# Tuning a helical minibinder against a bacterial HEPN domain

The binder covers a mostly helical surface on a bacterial HEPN domain-containing protein, where lysines and serines mingle with hydrophobic side chains. It is a 64-residue minibinder that lays two helices across this patch. All structures and binding effects described here come from computation, and none has been measured.

Target sequence: MEDEIKGLSQYRLEKAKLDLEAAKLNYENNLYSQSINRSCYAVFHAVRALLSYERFDSKKHSGIISYFNLNYINAGKIDKKFSKILMSAEKIRINTDYLDFYIVSKEDTKKQIENAEEFIIEIENFIKSNYK

Starting binder sequence: MSEEEKKEIEKEEELKELKFMMAGTLEMIKKTSKSDSADDKETLVLLIEHYIQLVKEYFEMLAQ

Backbone model:
């Protein structure tokens, strides 16, 4: 049971890191829309890696965001900047997936890579410190 | 238990969960609104957008 939860968490964290590397590669090749999309997926894979330890999952990103906000951010366990990163990632993902003329700047793309990297580091450190 | 009864129980559980999420999000909005920082003002906008999405999901579920 705990091995299965840890395995799922590690898998999702690895997926987050692979998405981040894909985001960086796309950025280096001036593929900003693809890059920012990968950064957003990286953030969601990372947060789902954390939530596996609560045996929580949701098909809707709104459920994932709410659970993280209430149980980690509002509970004082994780700095509120990471709530902003998660909610920003969802807003950007919606814009890139659903708006025909959403333009993605190089600067916004770089910022989302930095945000995703910082988020993954925080999640990994939190897991290491709180779930063994 | 019939399939109809299972669906109604799941609907009631989802509605309860959404109301809990809405209430918690409102608490975070209230707490964040007390700050003057630019970061917190940006976070407040995102929290309000998130709350609106939860309300939308609540009424969509209620209508099922």
């Amino acid at each position: 049971m705990e091995d299965e939860i840890k395995g799922l968490s590690q898998y999702r964290l690895e997926k987050a890191k692979l998405d981040l590397e894909a985001a960086k590669l796309n950025y280096e090749n001036n593929l900003y829309s693809q890059s920012i999309n990968r950064s957003c997926y990286a953030v969601f894979h990372a947060v789902r890696a954390l939530l596996s330890y609560e045996r929580f999952d949701s098909k809707k990103h709104s459920g994932i965001i709410s659970y993280f906000n209430l149980n980690y951010i509002n509970a004082g366990k994780i700095d509120k900047k990471f709530s902003k990163i998660l909610m920003s990632a969802e807003k950007i993902r919606i814009n890139t997936d659903y708006l025909d003329f959403y333009i993605v700047s190089k600067e916004d793309t770089k910022k989302q890579i930095e945000n995703a990297e910082e988020f993954i580091i925080e999640i990994e450190n939190f897991i290491k410190s709180n779930y063994k | 238990m019939s399939e109809e009864e299972k669906k109604e129980i799941e609907k009631e559980e989802e509605l309860k969960e959404l109301k809990f999420m809405m209430a918690g999000t409102l608490e975070m909005i209230k707490k964040t609104s007390k700050s003057d920082s630019a970061d917190d003002k940006e976070t407040l906008v995102l929290l309000i957008e998130h709350y609106i999405q939860l309300v939308k999901e609540y009424f969509e579920m209620l209508a099922q």

At the outset, binder helix 1 lies along the target's Gly63, Ser66, Asn69, Leu70, Ile73 and Asn74. Helix 2 runs from the target's Lys80 and Lys84, past Met87 and Lys91, to Ser62. Each variant is built on the working design, the best one so far, and compared with it. Mutations always refer to the binder.

## The Ser66 and Lys84 sides of the site

Met21Gln/Leu26Ala is predicted to stabilize the complex, and becomes the working design. Met21 rested against the target's Gly63 and Ser66, while Gln21 keeps only Ser66. An amide may suit that small, polar neighbor better than a greasy methionine does. Position 26 has no lasting target contact as either leucine or alanine, so any effect there is presumably indirect. The gain cannot be assigned to either mutation alone.

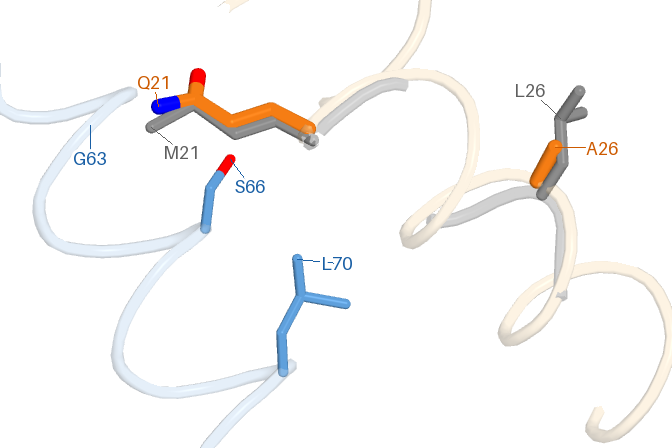
Met21Gln/Leu26Ala near the target's Gly63, Ser66 and Leu70, with old side chains in gray, new ones in orange and target residues in blue. In every panel, a dashed line is a polar contact in that particular model; only those that persist from model to model count as bonds in the text.

With Glu42Asn/Leu46Met, predicted affinity is much lower. Glu42 lay against the target's Lys84 and formed a salt bridge with it, whereas the shorter, neutral Asn42 hardly reaches it. Met46 keeps the leucine's contacts with the target's Lys84, Met87 and Ser88. The lost charge pair is the more obvious explanation, though a flexible methionine could also fit less snugly.

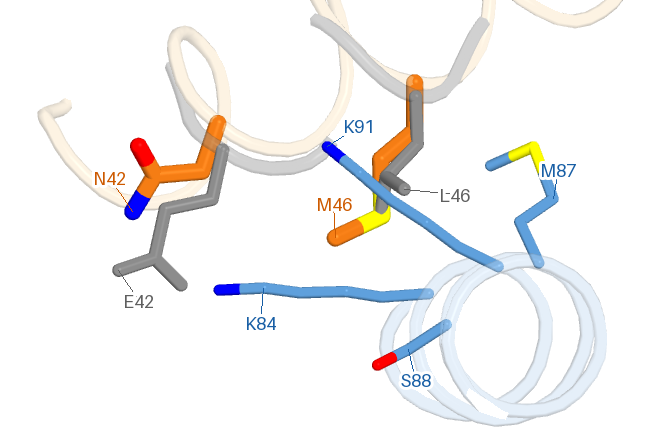
Glu42Asn/Leu46Met beside the target's Lys84, Met87, Ser88 and Lys91.

Glu17Ser/Glu49Asp leaves predicted affinity about where it was, so it is not kept. Neither residue at position 17 holds on to the target. Asp49 preserves the salt bridge to the target's Lys91 but, being one methylene shorter, no longer lies along that side chain. The binder's Gln21 also gains a hydrogen bond to the target's Ser66. At position 49, charge seems to matter more than length.

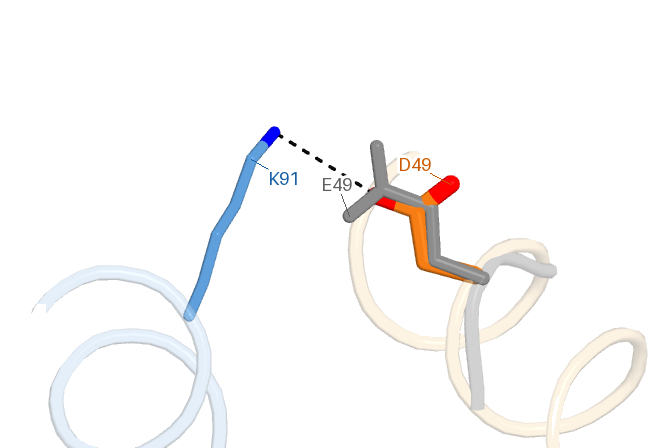
Glu49Asp next to the target's Lys91.

Gln21Asn/Thr25Arg is predicted to destabilize the complex severely. No reliable bound arrangement emerges, so the new contacts are unknown. Previously, Gln21 sat against the target's Ser66, and Thr25 just grazed Ser66 and Leu70. Arginine may be too large for the threonine's space, and it adds positive charge toward a lysine-rich site. Shortening residue 21 could contribute too.

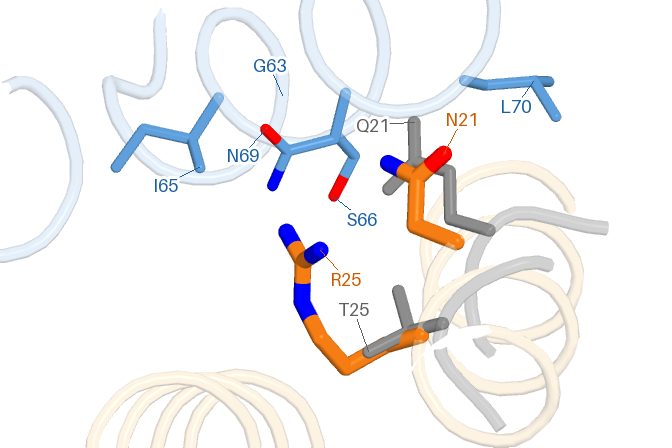
Gln21Asn/Thr25Arg by the target's Gly63, Ile65, Ser66, Asn69 and Leu70.

## The ends and middle of the interface

Asp40Asn/Glu57Val is expected to hurt a great deal. It removes an acid from each end of helix 2's binding face. Asp40's salt bridge to the target's Lys80 becomes a neutral hydrogen bond. Val57 touches the target's Lys60 but cannot make Glu57's hydrogen bond to Ser62. The binder's Met28 also loses contact with the target's Ile73. Poorer charge complementarity is a plausible cause, with either end potentially responsible.

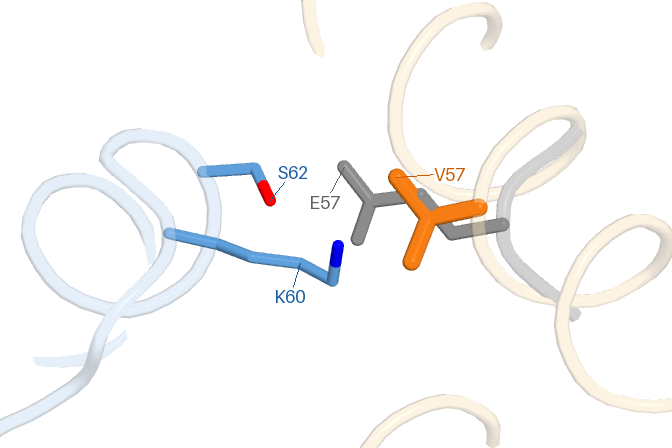
Glu57Val near the target's Lys60 and Ser62.

For Gly24Val/Leu47Ala, predicted affinity falls sharply, and the binder has no well-defined placement. Gly24 only brushed the target's Leu70, while Leu47 nestled against Met87. A branched valine may crowd a spot where the backbone runs close to the target, and alanine removes most of a hydrophobic contact. Either could disrupt the fit.

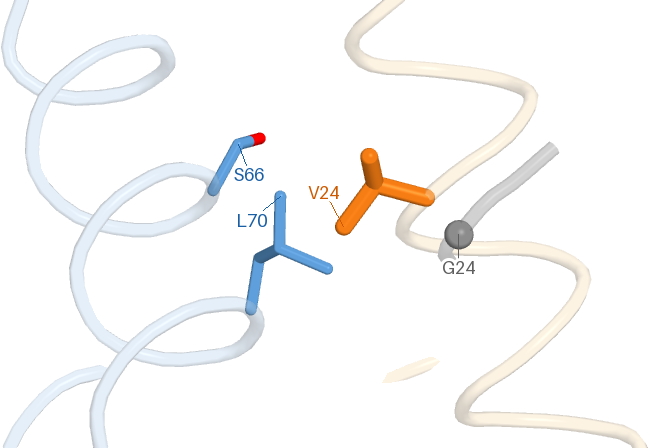
Gly24Val beside the target's Ser66 and Leu70.

Leu54Phe/Glu57Leu is predicted to be strongly destabilizing. Here too the modelled complex is too uncertain to read. Leu54 had only glancing contact with the target's Ser62 and Ser66, and Glu57 hydrogen-bonded to Ser62. Large hydrophobes offer these hydroxyls no polar partner. This is the second poor result involving loss of Glu57, although the phenyl ring's bulk might also be to blame.

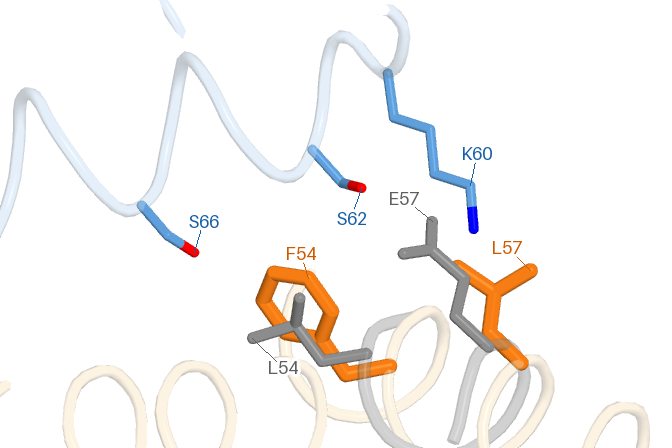
Leu54Phe/Glu57Leu by the target's Lys60, Ser62 and Ser66.

## From Ser66 across Ile73 to Met87

Thr43Trp/Phe59Lys is expected to help, and both mutations join the working design. Thr43 scarcely reached the target's Lys84 and Met87. Trp43 spreads across Ile73, Lys80, Ser83 and Lys84, and hydrogen-bonds to Ser83. Lysine side chains have long hydrocarbon stems, so a nonpolar residue can settle against them.

There is some rearrangement: binder Met28 loses the target's Ile73, and binder Leu46 loses the target's Ser88. Position 59 makes no lasting target contact before or after. Better filling of the space around residue 43 is a reasonable inference, but an indirect benefit from Lys59 cannot be excluded.

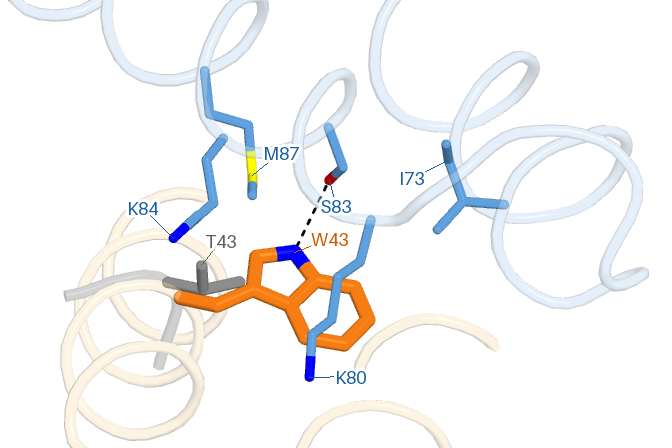
Thr43Trp among the target's Ile73, Lys80, Ser83, Lys84 and Met87.

Gln21Arg/Glu27Asp makes no appreciable difference to predicted affinity and is set aside. Arg21 leans on the target's Ser66 as glutamine did. Asp27 just skims the target's Asn74, where Glu27 had no consistent contact. Position 21 appears to accept a long polar side chain, even a positively charged one.

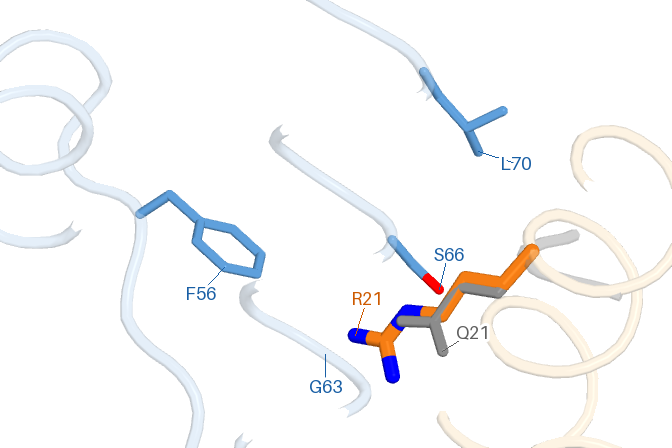
Gln21Arg near the target's Phe56, Gly63, Ser66 and Leu70.

Predicted affinity is lower for Met28Leu/Glu49Asp. Leu28 retains methionine's contacts with the target's Asn69 and Asn74, and Asp49 again keeps the Lys91 salt bridge while giving up the side-by-side contact. Because Glu49Asp was tolerated earlier, suspicion falls on Met28Leu, though the background and partner mutation differ. Unbranched methionine may adapt better to this surface, but the contacts themselves do not show why.

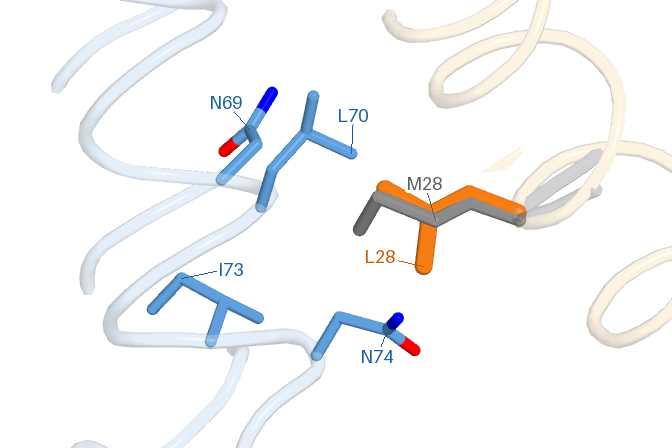
Met28Leu against the target's Asn69, Leu70, Ile73 and Asn74.

Asp39Glu/Gln53Thr is expected neither to help nor to hurt, and the working design stands. Either acid at position 39 forms a salt bridge with the target's Lys84, whose flexible side chain can probably accommodate the difference in length. Position 53 stays at the fringe of the target's Ser62.

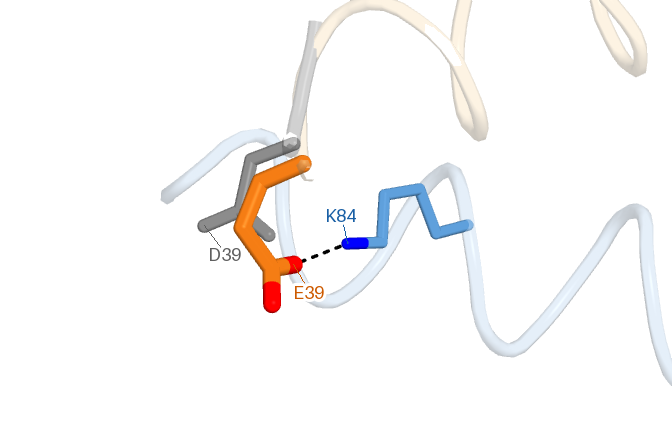
Asp39Glu next to the target's Lys84.

Leu47Met/Gln53Asn also comes out about level in predicted affinity and is not adopted. Met47 takes over leucine's contact with the target's Met87, so a different hydrophobe of similar size seems acceptable. Asn53 loses the faint touch on the target's Ser62. Elsewhere, binder Met28 gains contact with the target's Leu70, and binder Glu57 forms a salt bridge with the target's Lys60, without a net benefit.

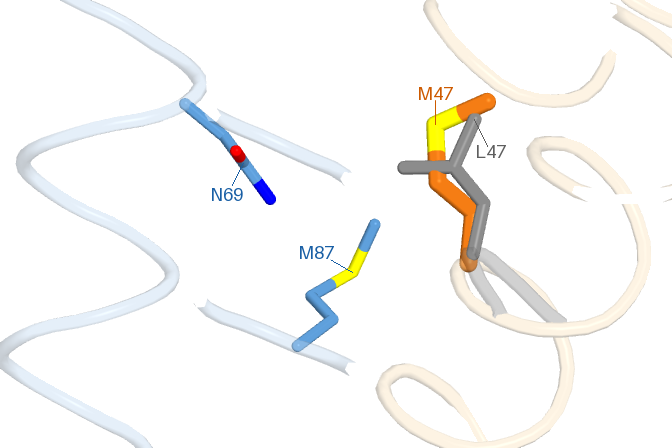
Leu47Met near the target's Asn69 and Met87.

Leu46His/Leu47Lys is predicted to destabilize the complex greatly, leaving no trustworthy binding geometry. Both leucines had covered the target's Met87, with Leu46 also touching Lys84. Polar replacements probably spoil this hydrophobic center, and burying a lysine's charge near the target's own lysines would be costly.

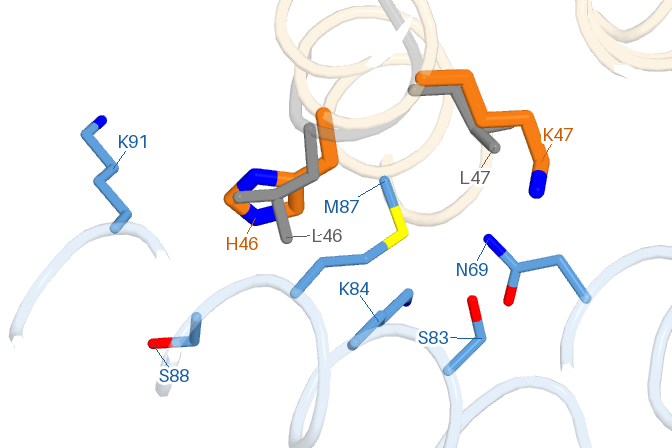
Leu46His/Leu47Lys with the target's Asn69, Ser83, Lys84, Met87, Ser88 and Lys91.

## Along helix 2 and its neighbors

Tyr51Phe/Ile52Leu gives higher predicted affinity and is carried forward. Neither position has a lasting target contact before or after, so the interface contacts do not explain the gain. Removing the tyrosine hydroxyl might improve the binder's own packing, and leucine generally favors a helix more than isoleucine does, but both ideas are conjecture.

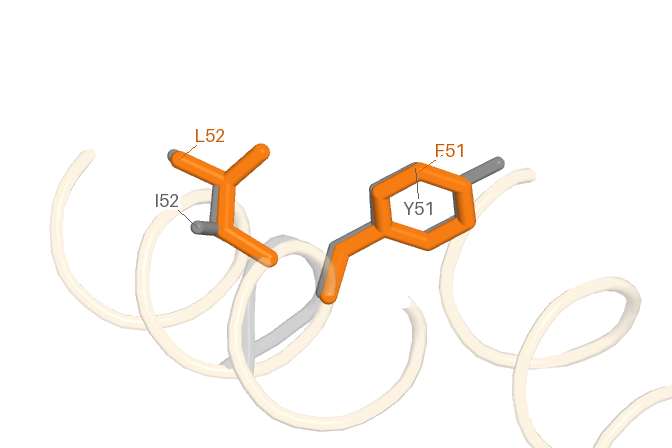
Tyr51Phe/Ile52Leu, with no target residue close enough to be drawn.

Leu47Gln/Glu57Lys is expected to hurt badly. Gln47 still touches the target's Met87, but puts a polar amide against a nonpolar partner. Glu57 lay against the target's Lys60 and hydrogen-bonded to Ser62. Lys57 loses that bond and brings its positive charge close to Lys60, where repulsion is likely. A new hydrogen bond from binder Gln21 to the target's Ser66 does not make up for the loss, which could come from either mutation.

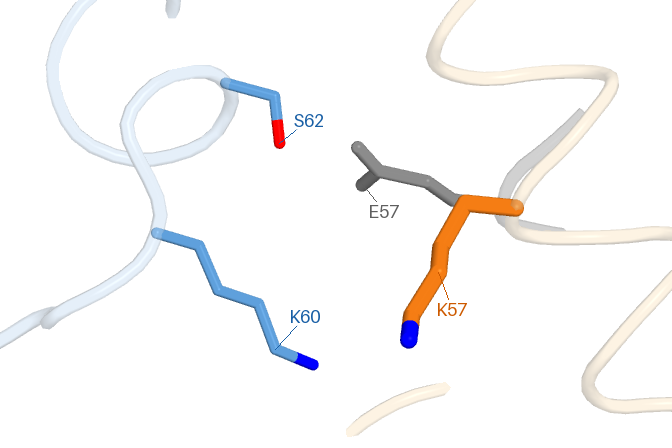
Glu57Lys beside the target's Lys60 and Ser62.

Phe20His/Trp43Leu is predicted to leave the complex about as stable, so the working design is retained. Both rings at position 20 make only slight contact with the target's Leu70. Leu43 still rests on the target's Lys80 and Lys84, but gives up Ile73 and Ser83, including the hydrogen bond. Unless His20 compensates, tryptophan's extra contacts are dispensable, and a sizable hydrophobe against the lysine stems may be enough.

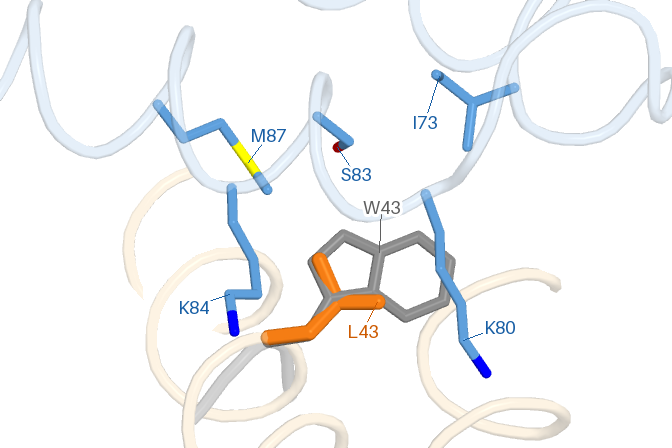
Trp43Leu among the target's Ile73, Lys80, Ser83, Lys84 and Met87.

## The whole interface

The best design overall combines Met21Gln/Leu26Ala, Thr43Trp/Phe59Lys and Tyr51Phe/Ile52Leu. Its predicted affinity is much higher than the starting binder's, and its interface is modelled with confidence.

Final binder sequence: MSEEEKKEIEKEEELKELKFQMAGTAEMIKKTSKSDSADDKEWLVLLIEHFLQLVKEYKEMLAQ

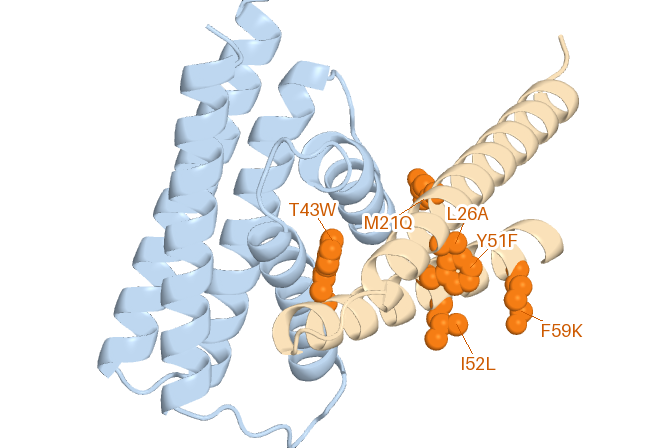
The whole final complex, with the target in pale blue, the binder in pale orange and side chains that differ from the start as orange spheres.

Since mutations came in pairs, preferences at single positions remain inferences. The predictions favor a hydrophobic center over the target's Met87, supplied by binder Leu46 and by leucine or methionine at 47. Next to it, binder position 43 suits tryptophan or leucine against the target's Lys80 and Lys84. Binder His50, never varied, contacts the target's Ser62, Ile65 and Met87 and hydrogen-bonds to Ser66.

Around that center, the predictions favor acids: binder Asp40 for the target's Lys80, Glu42 and either acid at 39 for Lys84, an acid at 49 for Lys91, and Glu57 for Ser62 and Lys60. On helix 1, they favor glutamine or arginine at 21 against the target's Ser66, and methionine at 28 along its Asn69, Leu70, Ile73 and Asn74. Binder positions away from the target, such as 51 and 52, also deserve attention.

The predictions argue against removing the acids at binder positions 40, 42 or 57, placing tiny or polar residues over the target's Met87, and adding bulk at binder positions 24, 25 or 54.